Mutating a minibinder against a bacterial four-helix bundle

The target is a four-helix bundle protein from Bacteroidota.

Target sequence: MSELLRPDISVYQHAITVAGEVFCLTCKLPIQQRFVLTSQLRRSIILVCNRLSAVANSDTKLSLKRNSELFIRVYAEIKTQIKMSQFLGHFKPEELITLEHCLDNILLFCQGNLEYTRN

Starting binder sequence: MKMKELLKAVASMKGDESPEEVKKHLRSIIKMAEEELESDDISPYEKKSLEAAIRKLSERIDDIPN

Folding the sequences together gives this model.
Amino acid sequence: MSELLRPDISVYQHAITVAGEVFCLTCKLPIQQRFVLTSQLRRSIILVCNRLSAVANSDTKLSLKRNSELFIRVYAEIKTQIKMSQFLGHFKPEELITLEHCLDNILLFCQGNLEYTRN
Amino acid sequence: MKMKELLKAVASMKGDESPEEVKKHLRSIIKMAEEELESDDISPYEKKSLEAAIRKLSERIDDIPN
């Protein structure tokens, strides 16, 4: 029987940390023209958490593949939003180190799931 | 498991919270994690992960402007 990859405690810890980072960092944004970015980042991280929960509840290779692919789409979206926030000068790179580190670790976990389901 | 419940608590936020509401929610999540640290059922690995989450969230709450 195939062994399904499940989030370990480290992946959950990274997800909780990155969510805290997003909510805290967006508290620094002024409400004026940057309000859209706050909403985008917060919605994207909530989706990250929801996609990770779906990955954790996957009980077949097909559902694991589908849920991991959906996570990667959300990852690409939030990564773009982070790059835009840096380009517009809202955050310095050093403010984003923990956020990007945690997202990249969750991505590596989901990429491992896709590699597993290929066989 | 308790990390899953903490993740769900974070995911229940709406995204339009004020900085004060963000602090309140994150403090509630920290309290949940601290209560679990006192549980007799917690494994050493789970304890390390909860402690790491508490530390990170606490640091970030301190950075939120009033």

All structures and binding outcomes here come from computation, and none has been measured.

Q: What happens when the starting binder takes K4N and L7M in helix 1, with E46L in helix 3?

A: Predicted affinity is lower. The binder's K4 lies against target Y12 and hydrogen-bonds to target N57, whereas the shorter asparagine only grazes the surface. Methionine at position 7 keeps target C49 but trades Y12 for A15 and I16. Weaker contact with that tyrosine may matter, though the mutations cannot be judged separately.

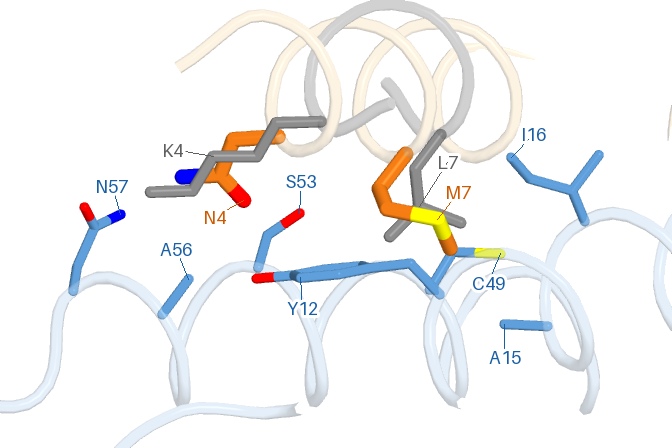
L7M and K4N near target Y12, I16, C49 and N57, with old side chains gray, new ones orange and target residues blue. In every panel, a dashed line is a polar contact in that particular model; the text counts only contacts that most of the models share.

Q: How does a candidate fare with L6F in helix 1 and S49M and A53N in helix 3?

A: It is predicted to bind more weakly. The phenylalanine adds target A15 to its contact with I16, and the asparagine hydrogen-bonds to target T17. However, the methionine leaves target I9 for S10 and Q13, and binder M3 and Y45 also lose I9. Uncovering that hydrophobic residue may outweigh the additions.

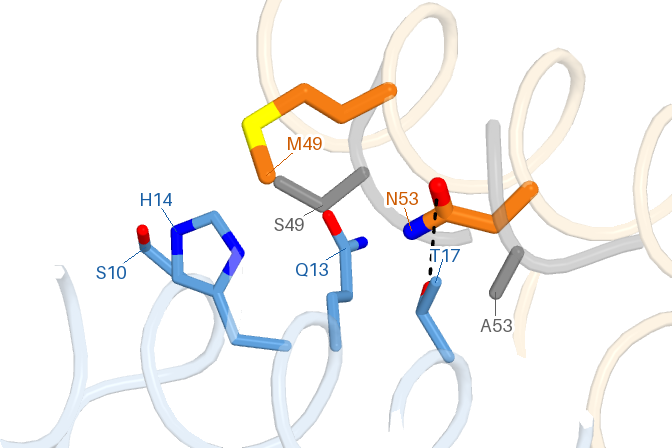
S49M and A53N near target S10, Q13 and T17, with the old binder laid onto the new pose.

Q: What about K4H in helix 1, G15A in the following loop and Y45E in helix 3?

A: This is a predicted gain, and the candidate becomes the parent sequence. The contacts do not readily explain it. Histidine gives up the lysine's hydrogen bond to target N57, glutamate loses the tyrosine's hold on target I9, and alanine keeps the backbone hydrogen bond to target R42. Elsewhere, binder K56 picks up target T98.

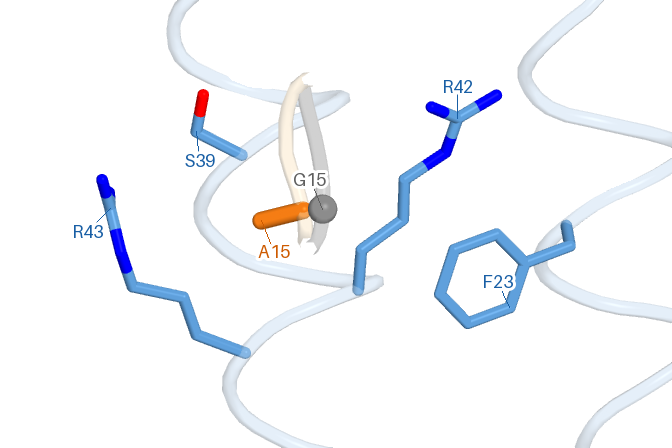
G15A beside target F23, S39, R42 and R43.

Q: Where does L7E, combined with K56H and R60K in helix 3, take the design?

A: The combination is predicted to be deleterious. Binder L7 sits among target Y12, C49, L52 and S53. Glutamate instead hydrogen-bonds to target N50 and S53, leaving Y12 and L52, and the pose shifts. A charge probably suits this largely hydrophobic site poorly. H56 hydrogen-bonds to target E21, and K60 keeps the salt bridge to it but lies near the like charge of target K28.

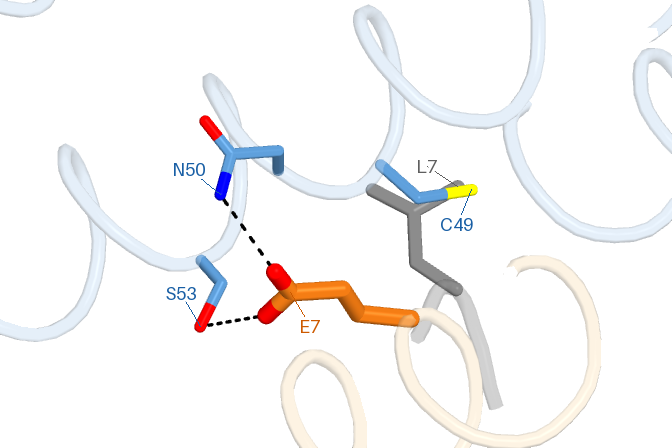
L7E near target C49, N50 and S53, with the old binder laid onto the new pose.

Q: What follows from L6M, L7Y and A11S, all in helix 1?

A: Predicted affinity is much lower. Tyrosine retains the leucine's partners and adds target P7 and A15, while position 6 moves from target I16 to Y12. Serine, like alanine, hardly meets the target. Binder V10 also loses I16, so the bulky ring may be unseating its helix. A longer reach need not mean a better fit.

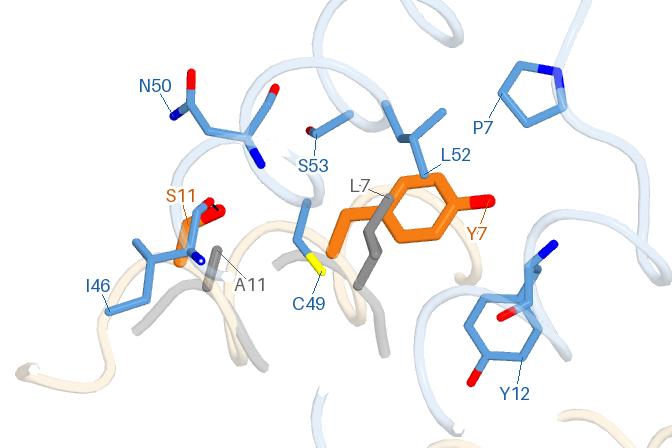
L7Y and A11S among target P7, Y12, I46, C49, L52 and S53.

Q: How do E17N in the first connecting loop, V22I in helix 2 and D63S in helix 3 work together?

A: They bring a predicted loss. Position 17 keeps its backbone hydrogen bond to target R42, but isoleucine holds only target F23, where valine also reached C27. Serine gives up a faint contact with target K28, and binder I64 loses C27. This end of the interface seems to loosen.

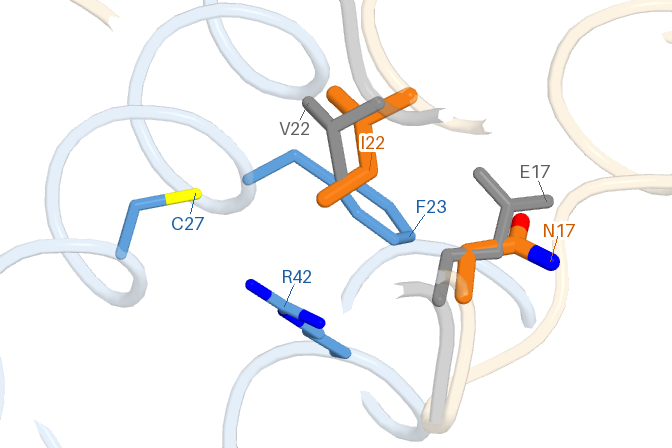
V22I and E17N near target F23, C27 and R42.

Q: What if L7Y is paired with K8Q and R60M?

A: This candidate is predicted to bind more weakly than the parent sequence. Tyrosine hydrogen-bonds to the backbone of target Y12, and glutamine to target S53. Methionine lies along target G20, E21 and C24, without the arginine's salt bridge. As in the earlier L7Y candidate, binder M3 loses target Q13 and V10 loses target I16, which hints at a cost of the ring.

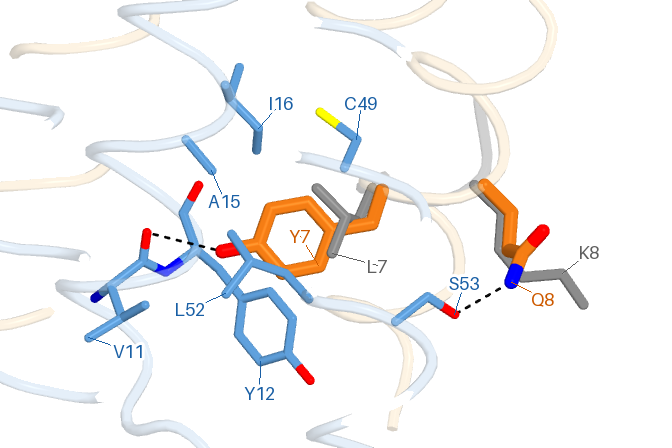
L7Y and K8Q near target Y12, A15, C49, L52 and S53.

Q: What does E17M do on its own?

A: It is predicted to be neutral, and the parent sequence stays. Both residues hydrogen-bond to target R42 through the backbone, which explains why the side chain could matter little. The glutamate's negative charge appears dispensable even beside an arginine.

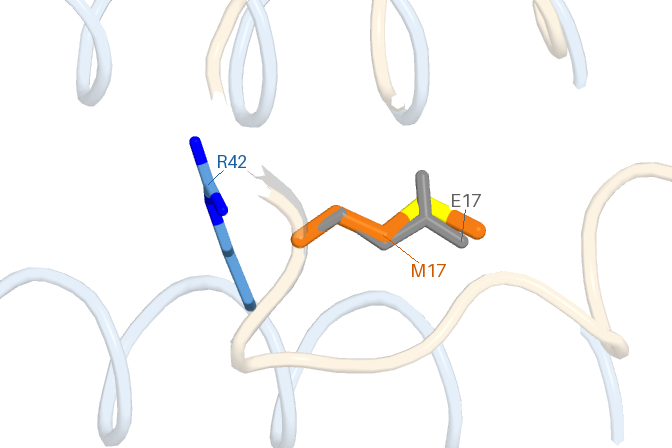
E17M beside target R42.

Q: And R60V on its own?

A: The mutation is predicted to be advantageous and is carried forward. Arginine lies against target E21 and C24 and forms a salt bridge with E21. Valine gives these up and rests on target G20. Glycine has no side chain, so a compact hydrophobic group may settle closely there, while an exposed salt bridge often earns little in competition with water. Binder L57 also moves from G20 to target I16, and H4 gains a hydrogen bond to target S53.

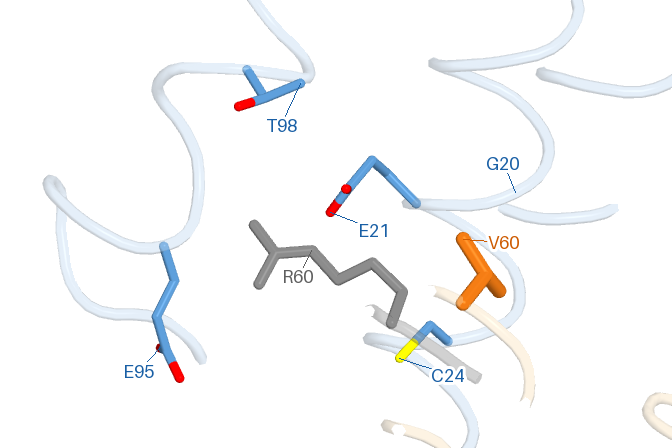
R60V near target G20, E21 and C24.

Q: What comes of V22F together with E46V?

A: The result is a large predicted loss. The model finds no reliable binding arrangement, so the new contacts cannot be read. In the parent sequence, V22 fits against target F23 and C27, while E46 only brushes target I9. Crowding by the phenylalanine ring is a plausible cause, but it is not isolated.

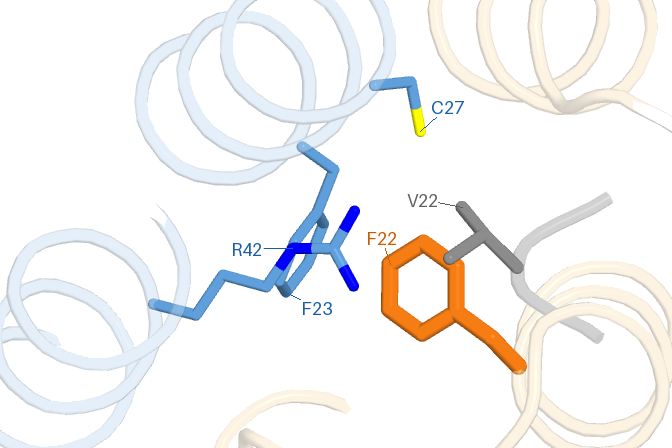
V22F near target F23, C27 and R42.

Q: How does the binder respond to V10M in helix 1, along with A15L and V22I?

A: Predicted affinity is lower. Methionine firms up a light contact with target A19. Leucine keeps the backbone bond to target R42 and extends to R43, placing a greasy group beside positive charges. Isoleucine again holds F23 without C27, and binder H4 loses a hydrogen bond to target Y12. No single cause stands out.

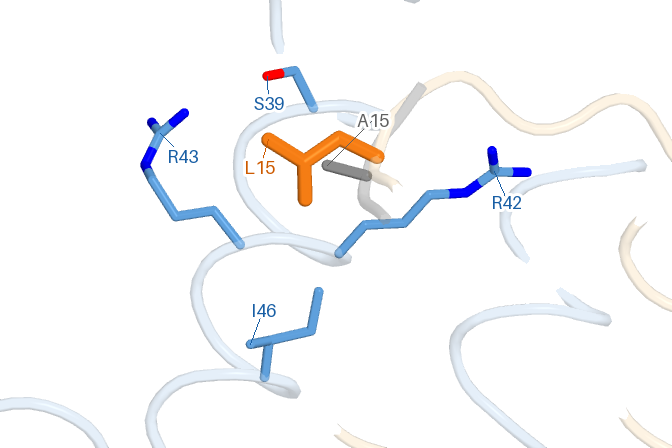
A15L among target S39, R42, R43 and I46.

Q: What is the effect of K8P, the loop mutation K14E, and D63S?

A: Together they are predicted to be severely damaging. Positions 8 and 14 remain marginal to the interface, but proline lacks the backbone NH that a helix needs. Distortion of helix 1 could explain why binder H4 loses its hydrogen bonds to target Y12 and S53. Serine also forfeits the salt bridge that D63 now makes with target K28, along with close contact with C24.

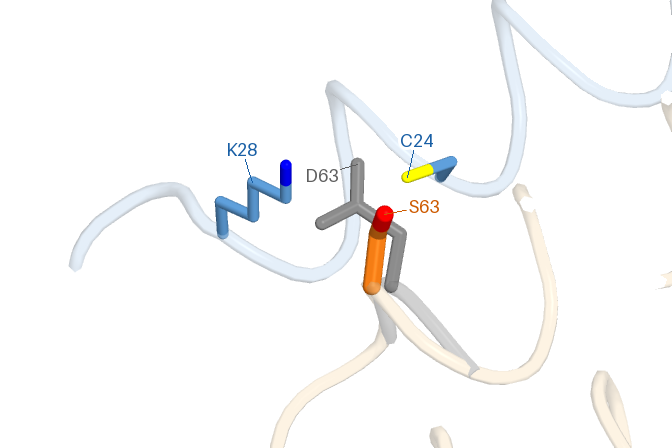
D63S beside target C24 and K28.

Q: What does P65E, in the binder's tail, do alone?

A: It is predicted to be deleterious. Proline rests on target C27 and K28, whereas glutamate makes no lasting contact, despite being opposite in charge to that lysine. The rigid, nonpolar ring probably helps hold the tail against the target.

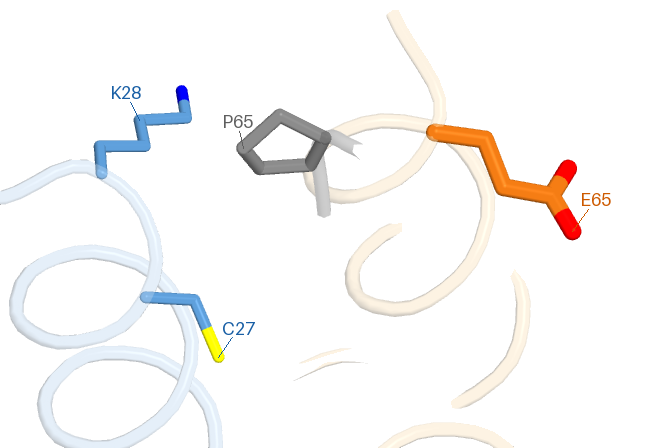
P65E near target C27 and K28.

Q: How about M3L in helix 1, with D63Q and P65K?

A: Weaker binding is predicted. Leucine keeps target Y12 and exchanges Q13 for I9. Glutamine stays on target C24 but cannot form the salt bridge to K28, and lysine at position 65 loses touch with the target. Since either charge detaches that position, the missing proline seems more important than the sign of its replacement.

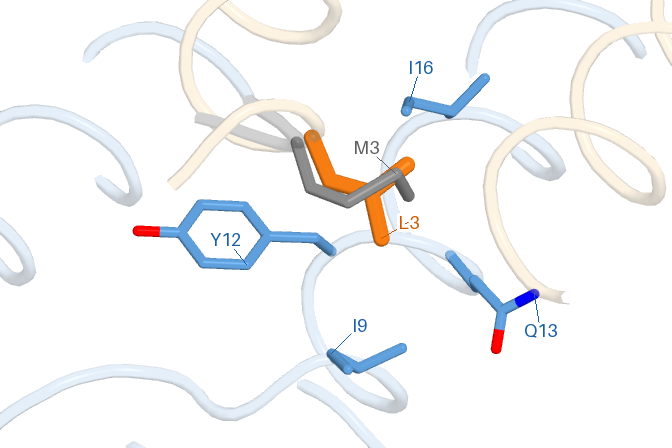
M3L among target I9, Y12, Q13 and I16.

Q: What happens with S49V and A53I, one turn apart on helix 3?

A: The pair is predicted to be beneficial, giving a new parent sequence. Serine only skims target I9 and Q13, and alanine has no stable partner. Valine now presses against I9 and Q13, and isoleucine against Q13 and I16. These branched hydrophobic groups appear to fill vacant space, whereas the earlier methionine and asparagine pointed toward other residues. The credit belongs to the pair.

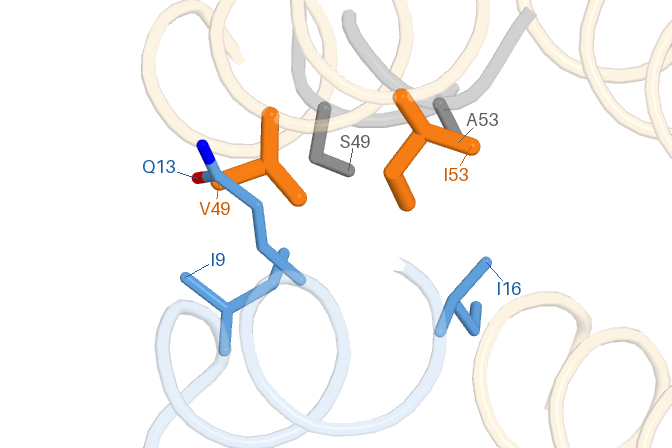
S49V and A53I near target I9, Q13 and I16.

Q: What does V22I do by itself in this background?

A: It is predicted to be tolerated, with affinity about unchanged, and is not kept. Here valine and isoleucine both contact just target F23. An extra carbon evidently fits, which suggests that the earlier predicted losses involving V22I owe more to its companions, although those backgrounds differed.

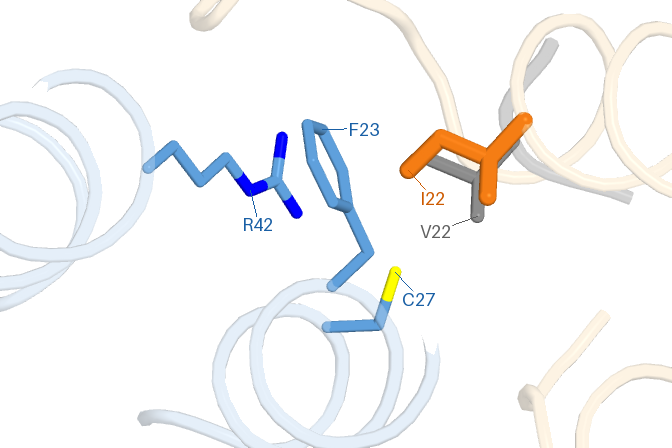
V22I near target F23, C27 and R42.

Q: What results from M1S at the N-terminus, M3L, and L26F in helix 2?

A: Predicted affinity is higher, and all three are kept. Serine just reaches target Y12, and leucine preserves the methionine's contacts with I9 and Y12. The clearest change is at position 26, where leucine has no regular partner but phenylalanine covers target G20 and F23. A flat ring suits both a bare glycine surface and an aromatic neighbor, making it a likely but unproven contributor.

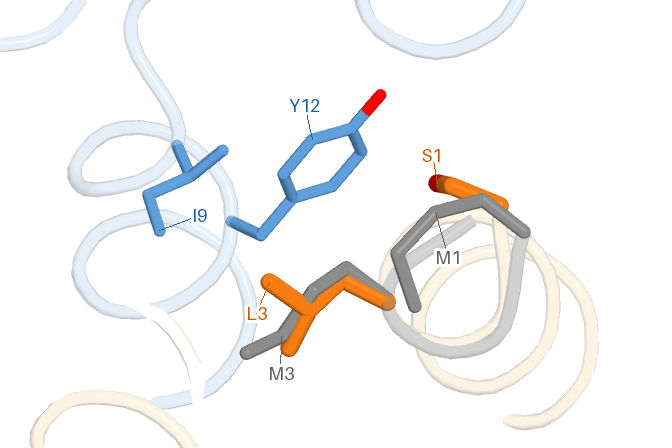
M3L and M1S near target I9 and Y12.

This last candidate is the best overall, carrying M1S, M3L, K4H, G15A, L26F, Y45E, S49V, A53I and R60V. It is predicted to bind far more tightly than the starting design, with a confidently modelled interface.

Final binder sequence: SKLHELLKAVASMKADESPEEVKKHFRSIIKMAEEELESDDISPEEKKVLEAIIRKLSEVIDDIPN

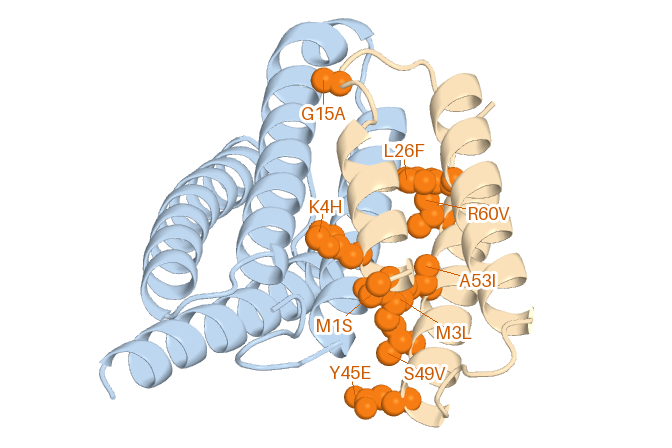
The final complex, with the target pale blue, the binder pale orange and side chains that differ from the start shown as orange spheres.

The predictions favor close hydrophobic coverage of the target helix running from I9 to C27. Binder L3, V49 and I53 cover target I9, Y12, Q13 and I16, while L7 fits among target Y12, C49, L52 and S53. Target G20 and F23 take a compact valine at binder position 60, an aromatic ring at 26, and valine or isoleucine at 22. Proline at 65 holds the tail on target C27 and K28.

The favored polar contacts are binder H4 with target S53, D63 with target K28, and the backbone of positions 15 and 17 with target R42. The salt bridge from position 60 to target E21 is expendable, and K56 pairs with E21 in the final design.

The predictions argue most directly against glutamate in place of P65. With less certainty, because these mutations came in combinations, they also discourage replacing L7 with a charged or bulky residue, putting proline within helix 1, placing phenylalanine at 22, and removing the acidic side chain at 63.